Residue replacements in a nanobody modelled against a carboxypeptidase regulatory-like domain-containing protein

The target is a carboxypeptidase regulatory-like domain-containing protein from Betaproteobacteria.

Target sequence: MIAAAIAASSLALSLNAFATPASHLPPIHRQGEVSYLSGGVGLSESDAIRHVAKAYPLELEFVLKAKPKAEYLANVKVQIKNAHDKTMLKTTATGPFLLAKLPAGKYTVIANREGMVRHRQVEIAASGHRRVVFEWTS

Starting nanobody sequence: QVQLQESGGGLVQAGGSLRLSCAASGTIFGISIMGWYRQAPGKERELVAGINDEGITFYADSVKSRFTISRDNAKNTVYLQMNSLKPEDTAVYYCAAVKSGRIYYDYWGQGTQVTVSS

Computed backbone of the complex, before any changes:
């Protein structure tokens, strides 16, 4: 009979061995006049994105309204079109967040999750921050 | 300083279930996200599940629908309910926490072994 070989030892040592002093942002990409990053899979990456989001004109979040708690979604296809219906960005969000820097103007943001499409009109000012949350129910 | 104490690991047959717990203590104010990573021998540490201070969860694809993360704010404890366990779930499971602020801190528990026999 193997009693629980409880590793009830060495508390202090283990805590320090795994602490890290830094978190990570995902890489920044560029399509034409739009620079963006996407990610937030992982505790540190998610926190890092949330901290810098206010420095971006546009923040997109993708959420499933599940019970009992909402769940972040990844792999949402994103398209951003300007007022002249020109595509400014077309990418797949690699995590539940997408932060974008783009010129001031009016835009249509299109989020496609597995064929379930959402549209949001947004106006981007020369300064400031706009947060858009896309929600799906299933 | 945040201390994370894991419990609930052990040996289980494939198809079985385990529930991991991670209690946070110390200077816990400002923890923005808690969650679980795992590392099998010879492999890189990988995210399993997380839950943020708004209660929104996220999961690795490999555990989606089988694992459920939850949080008891009164006890400063997060749980990982692991159902339908497979031998590939065998790993050391680490609780992790990120404290919100301008200095990005990651805190880690010492790990709890989960072994799933076939």
């Amino acid at each position: 009979m193997i009693a629980a070989a409880i590793a009830a030892s060495s508390l202090a040592l283990s805590l320090n061995a795994f602490a890290t002093p830094a978190s990570h942002l995902p890489p920044i990409h560029r399509q034409g006049e739009v620079s963006y990053l996407s990610g937030g899979v992982g505790l540190s990456e998610s926190d890092a994105i949330r901290h810098v989001a206010k420095a971006y004109p546009l923040e997109l979040e993708f959420v499933l309204k599940a019970k009992p708690k909402a769940e972040y979604l990844a792999n949402v296809k994103v398209q951003i079109k300007n007022a002249h219906d020109k595509t400014m960005l077309k990418t797949t969000a690699t995590g539940p967040f997408l932060l974008a820097k783009l010129p001031a103007g009016k835009y249509t943001v299109i989020a496609n999750r597995e064929g379930m499409v959402r549209h949001r009109q947004v106006e981007i000012a020369a300064s400031g921050h706009r947060r858009v949350v896309f929600e799906w129910t299933s | 300083q945040v201390q994370l104490q894991e419990s609930g690991g052990g040996l289980v047959q494939a198809g079985g279930s385990l529930r991991l717990s991670c209690a946070a203590s110390g200077t816990i104010f400002g923890i923005s996200i808690m969650g679980w990573y795992r590392q099998a021998p010879g492999k890189e540490r990988e995210l399993v599940a997380g839950i943020n201070d708004e209660g929104i969860t996220f999961y690795a694809d490999s555990v989606k629908s089988r694992f459920t993360i939850s949080r008891d704010n009164a006890k400063n404890t997060v749980y990982l309910q692991m159902n339908s366990l497979k031998p590939e779930d065998t790993a050391v499971y680490y609780c992790a926490a990120v404290k919100s602020g301008r200095i990005y801190y990651d805190y880690w528990g010492q790990g709890t072994q989960v072994t799933v026999s076939s």

All structures and effects described here come from computational prediction, not measurement, and real binding may differ.

Round 1 makes the replacement I56T in CDR2 of the nanobody (numbered sequentially along the chain), where the isoleucine rests against target A70, E71 and Y72. The result is a predicted loss, so the starting design remains the baseline. The variant cannot be placed reliably on the target, possibly because the smaller, more polar threonine covers this loop less well.

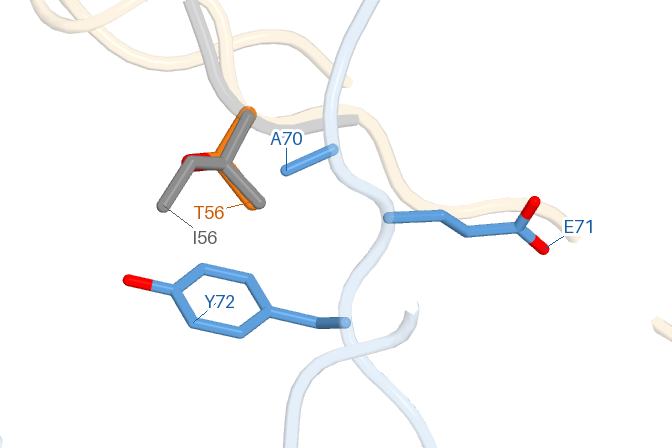
I56T overlaid on the baseline pose, with the old side chain in gray, the new one in orange and target A70, E71 and Y72 in blue. Each close-up shows one of several predicted models, with close polar atoms joined by dashes; some don't hold up in repeat predictions, and the text doesn't count them.

Round 2 introduces G101E in CDR3, at a glycine that only grazes target H51. The variant underperforms in silico and is set aside. Its binding mode is unresolved, but the loop may need the flexibility of glycine or lack room for a charged side chain.

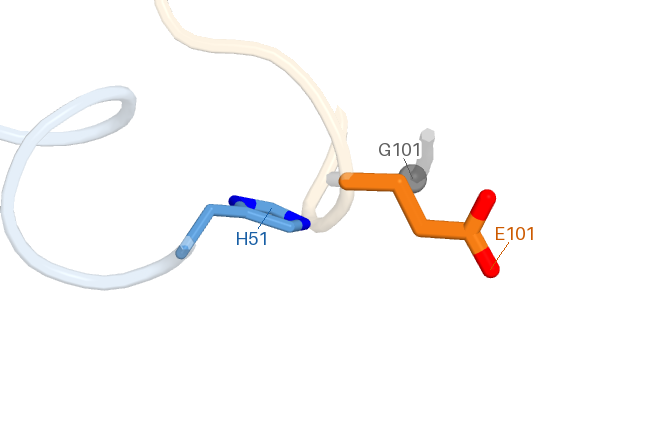
G101E superimposed on the baseline pose, near target H51.

In round 3, A96S alters a residue at the base of CDR3 in marginal contact with target L43. The replacement is predicted to be damaging and is dropped. No dependable complex emerges; a hydroxyl may be poorly accommodated in a nonpolar spot near the leucine.

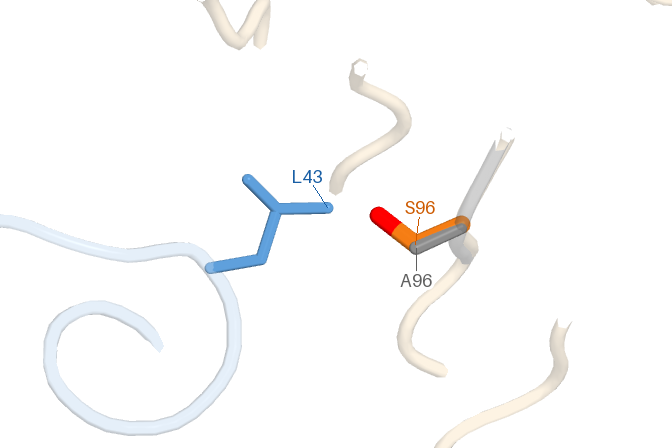
A96S laid onto the baseline pose, with target L43.

Round 4 combines S100G/D106E in CDR3, where S100 brushes target D47 and D106 donates its carboxylate to a hydrogen bond with target S44. The pair is predicted to destabilize the complex and is not kept. The new contacts are uncertain. The longer glutamate could misalign the hydrogen bond, or glycine could loosen the loop, and these effects cannot be separated.

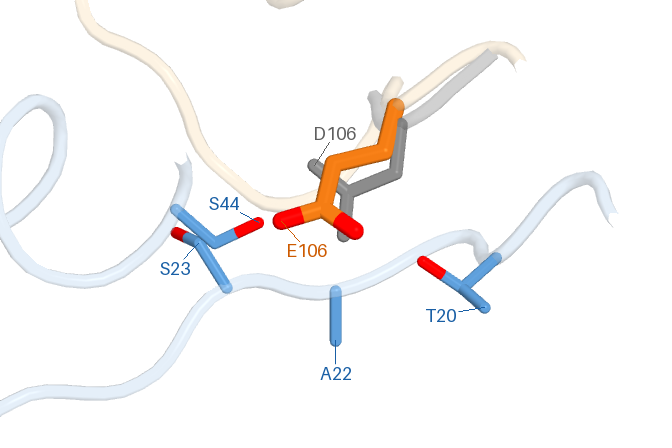
D106E on the baseline pose, with target T20, A22, S23 and S44.

Round 5 tests I33F in CDR1, whose isoleucine lies against the helical target residues L43, S46 and D47. A predicted loss follows, leaving the baseline unchanged. The variant has no well-defined position, perhaps because a rigid aromatic ring is too bulky for the space against the helix.

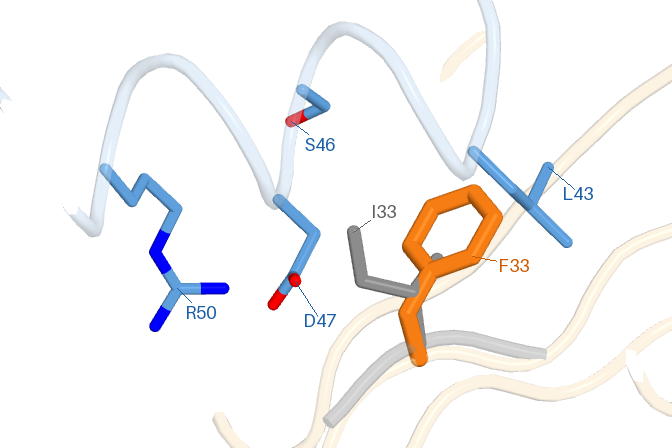
I33F overlaid on the baseline pose, facing target L43, S46, D47 and R50.

Round 6 makes G55S in CDR2, where the glycine has only faint contact with target K69 and A70. This variant outperforms the starting design in silico and becomes the baseline. The serine sits against K69, suggesting that a small polar side chain supplies contact that glycine cannot.

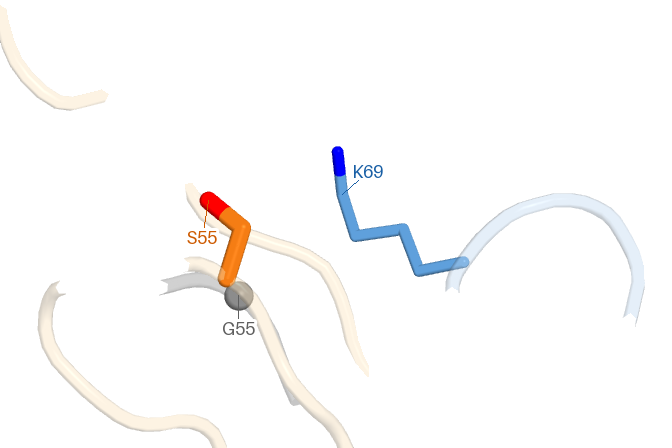
G55S beside target K69.

Round 7 adds T57V in CDR2. The threonine contacts target K69, pairs its backbone with those of target A70 and Y72, and also hydrogen-bonds through its side chain to the A70 backbone. The predicted gain is large, and G55S/T57V is carried forward. Valine gives up the side-chain hydrogen bond but preserves the backbone pairing and packs against target E71 as well as K69. Since the two side chains have nearly the same shape, the site probably prefers a methyl to a hydroxyl, lying against the hydrocarbon portions of these charged target residues.

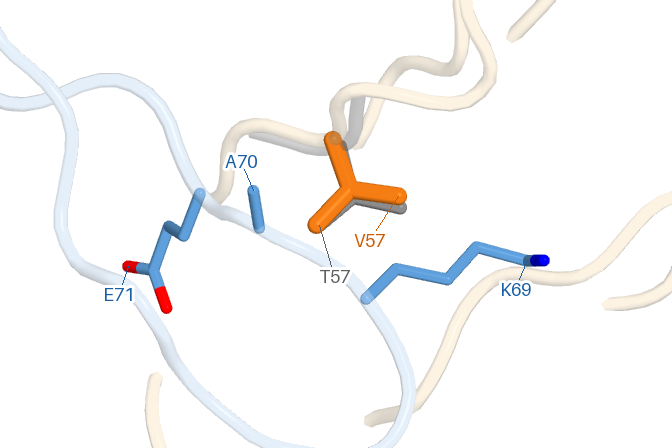
T57V with target K69, A70 and E71.

Round 8 applies V57I/V98A. Binder V57 holds the target loop from K69 to Y72, while V98 in CDR3 leans on target L43 and D47. The combination is predicted to be severely damaging and is discarded. With no trustworthy placement, the cause stays open: isoleucine may crowd the backbone pairing, alanine may leave a gap over the helix, or both.

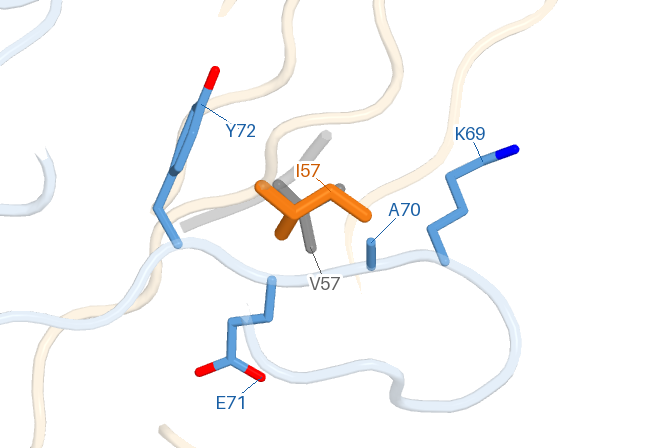
V57I on the baseline pose, with target K69, A70, E71 and Y72.

Round 9 tries S55M/R102Y. In the current baseline, S55 only skims target K69 and A70, and R102 in CDR3 has no consistent partner. The variant underperforms in silico, so the baseline stands. Methionine lies along target K69 and tyrosine lightly touches target P21, contacts that do not explain the loss.

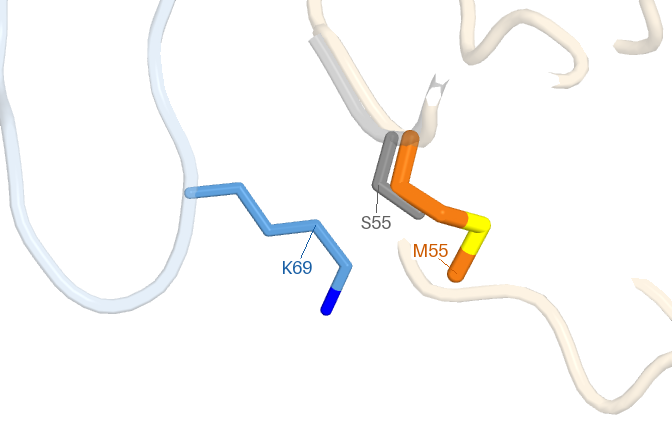
S55M next to target K69.

In round 10, G35E changes a CDR1 glycine in slight contact with target L43. It is predicted to destabilize the complex strongly and is rejected. The modelled arrangement is unreliable, but glutamate would plausibly force both bulk and an unpaired charge against the hydrophobic leucine.

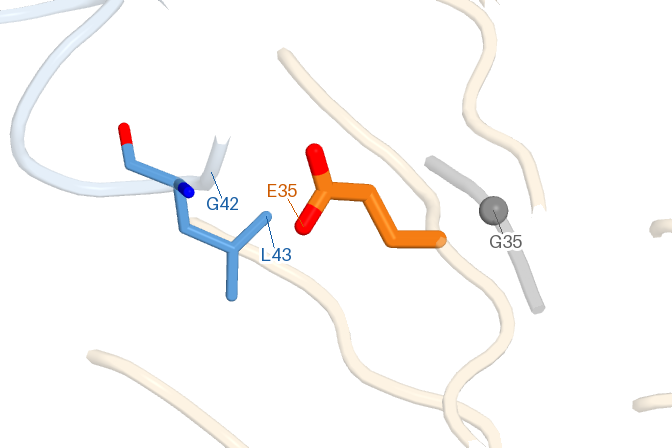
G35E with target G42 and L43.

Round 11 joins M34G/V57E. In CDR1, M34 scarcely reaches target L43, whereas V57 packs against target K69 and E71. The outcome is a large predicted loss, and neither replacement is retained. No contacts can be assigned with confidence. Glutamate may be repelled by target E71, while removing a methionine that usually points into the nanobody core could disturb the fold.

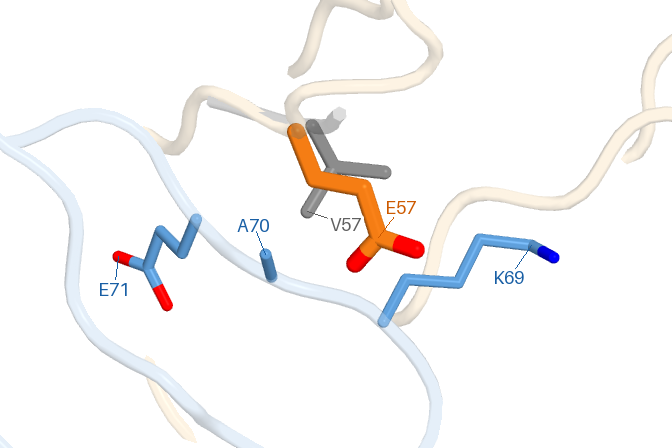
V57E superimposed on the baseline pose, with target K69, A70 and E71.

Round 12 introduces I33E/D106N, altering the isoleucine that covers target L43, S46 and D47 and the aspartate bonded to target S44. This design underperforms by a wide margin in silico and is dropped. Its geometry is undetermined. An acid beside target D47 is a plausible liability, although the neutral asparagine could also be a poorer partner for S44.

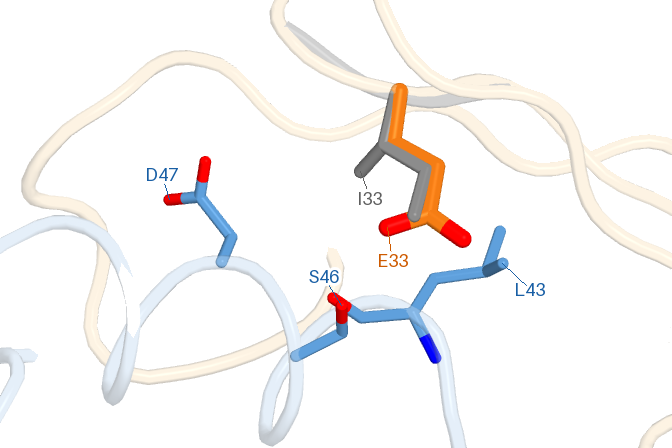
I33E laid onto the baseline pose, with target L43, S46 and D47.

Round 13 tests N52K in CDR2, where the asparagine touches target R50 and hydrogen-bonds to target Y72. Lysine is predicted to be highly damaging, and asparagine stays. The prediction settles on no clear complex, probably because a long, positive side chain clashes with R50 and cannot reproduce the bond to Y72.

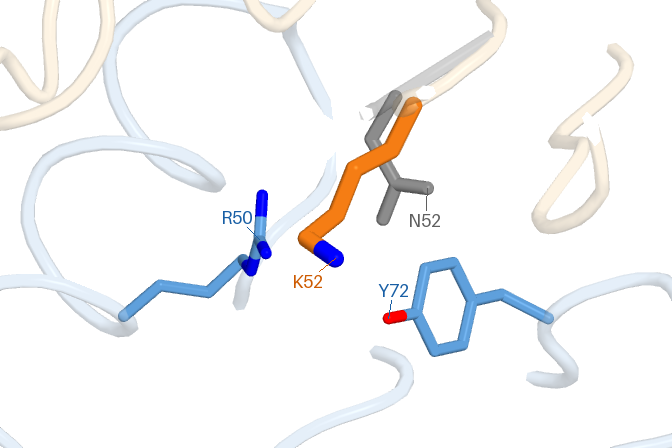
N52K on the baseline pose, with target R50 and Y72.

Round 14 makes D53N/Y105W. In CDR2, D53 forms a salt bridge with target R50, while Y105 in CDR3 has no persistent target contact. A large predicted loss leaves the baseline in place. The variant is not convincingly positioned. Losing the charge that pairs with R50 is a likely contributor, but the larger tryptophan may share the responsibility.

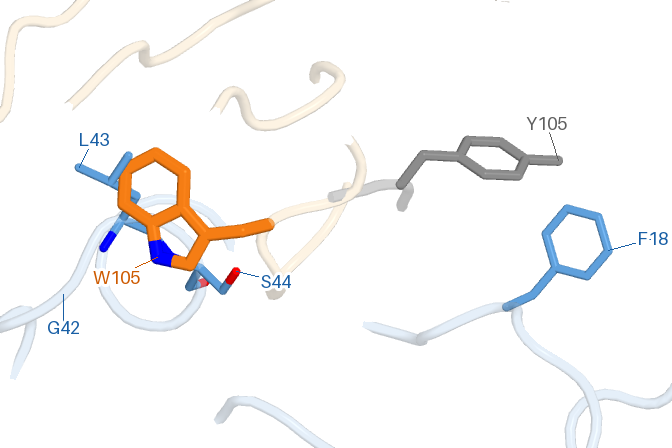
Y105W overlaid on the baseline pose, with target F18, G42, L43 and S44.

Round 15 changes the same partner of target R50 on its own, as D53Y. The replacement is predicted to destabilize the complex greatly and is not adopted. Again the new contacts cannot be read. Both replacements of D53 remove its charge, which is consistent with an important salt bridge, though tyrosine also adds bulk.

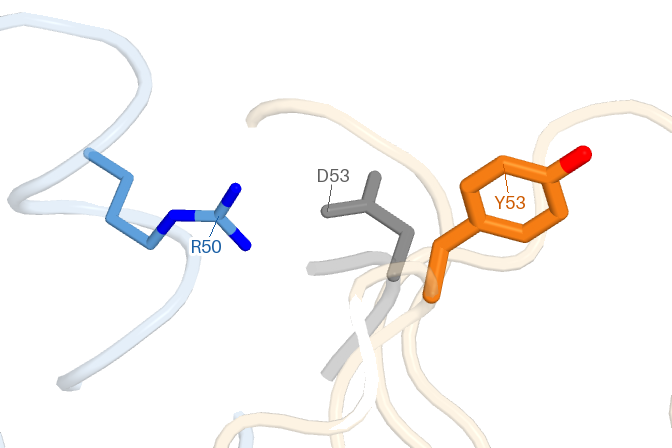
D53Y on the baseline pose, opposite target R50.

Round 16 pairs V57D/S100H, at the valine lying against target K69 and E71 and the serine at the edge of target D47. The variant heavily underperforms the baseline in silico and is discarded. No credible binding mode is found. As in round 11, an acid at position 57 would sacrifice nonpolar packing and approach E71, but a second replacement again prevents firm attribution.

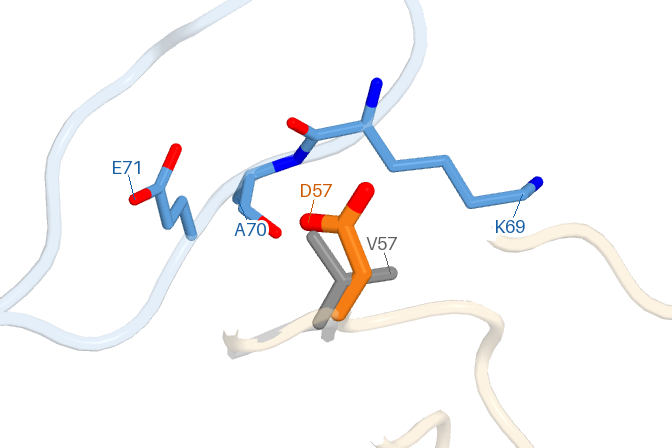
V57D superimposed on the baseline pose, with target K69, A70 and E71.

Round 17 applies S55D/F58Y in CDR2, where S55 lightly contacts target K69 and A70 and F58 rests on target Y72. The pair is predicted to be advantageous and becomes the baseline. Aspartate packs against K69 and forms a salt bridge with it, the new tyrosine lies against target V41, and binder Y104 gains contact with target H24. Charge pairing is an attractive explanation, although the shifted aromatic contacts may also matter and neither replacement is tested alone.

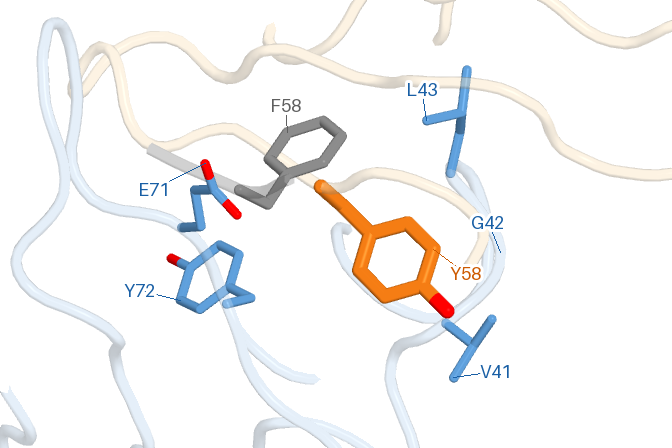
F58Y among target V41, G42, L43, E71 and Y72.

Round 18 introduces Y59K in CDR2, at a tyrosine that lies against target E71. The predicted loss is large, and tyrosine is kept. The variant cannot be confidently placed. Although lysine could in principle pair with glutamate, the broad surface of the ring appears more useful here than an opposite charge.

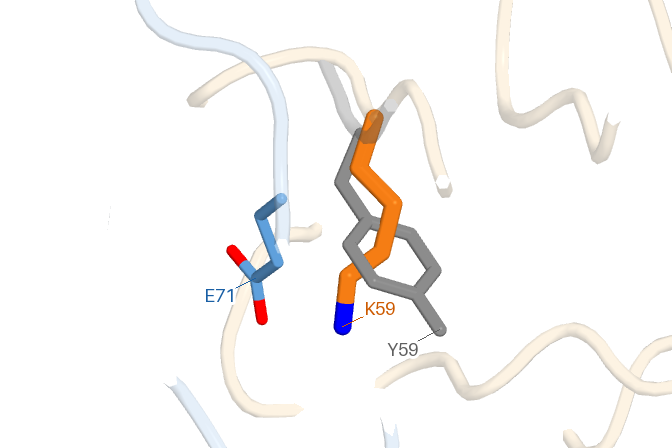
Y59K laid onto the baseline pose, with target E71.

The best design overall is that of round 17, which differs from the start by G55D/T57V/F58Y. It far outperforms the starting nanobody in silico, and its interface is predicted with moderate confidence.

Final nanobody sequence: QVQLQESGGGLVQAGGSLRLSCAASGTIFGISIMGWYRQAPGKERELVAGINDEDIVYYADSVKSRFTISRDNAKNTVYLQMNSLKPEDTAVYYCAAVKSGRIYYDYWGQGTQVTVSS

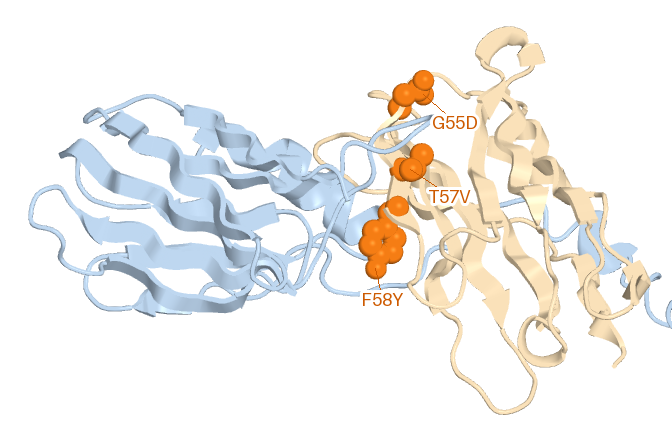
The whole final complex, with the target in pale blue, the binder in pale orange and the side chains of G55D/T57V/F58Y as orange spheres.

The predictions favor a binder whose CDR2 pairs backbone to backbone with the target loop from K69 to Y72 and surrounds that pairing with nonpolar surface. Valine at binder position 57 has the clearest support, accompanied by isoleucine at 56 and tyrosine at 59. Position 55 suits a short polar side chain near target K69, either serine or, together with tyrosine at 58, aspartate. Nearby, the predictions favor keeping binder N52 for its hydrogen bond to target Y72 and binder D53 for its salt bridge to target R50. Binder E54 also pairs with target R131 in the final model, although it is never varied.

On the target helix, L43 and D47 are covered by the medium-sized aliphatic binder residues I33 and V98, with binder D106 bonded to target S44; the evidence for positions 98 and 106 comes only from paired replacements. Binder S32, Y37, L47 and Y104 add modelled contacts whose importance is untested. The predictions disfavor added bulk or polarity around target L43 at binder positions 33, 35 and 96, glutamate at 101, lysine at 52 or 59, and designs that lose the acid at 53 or place one at 57. A nearby opposite charge on the target is not reason enough to give up an existing packing contact.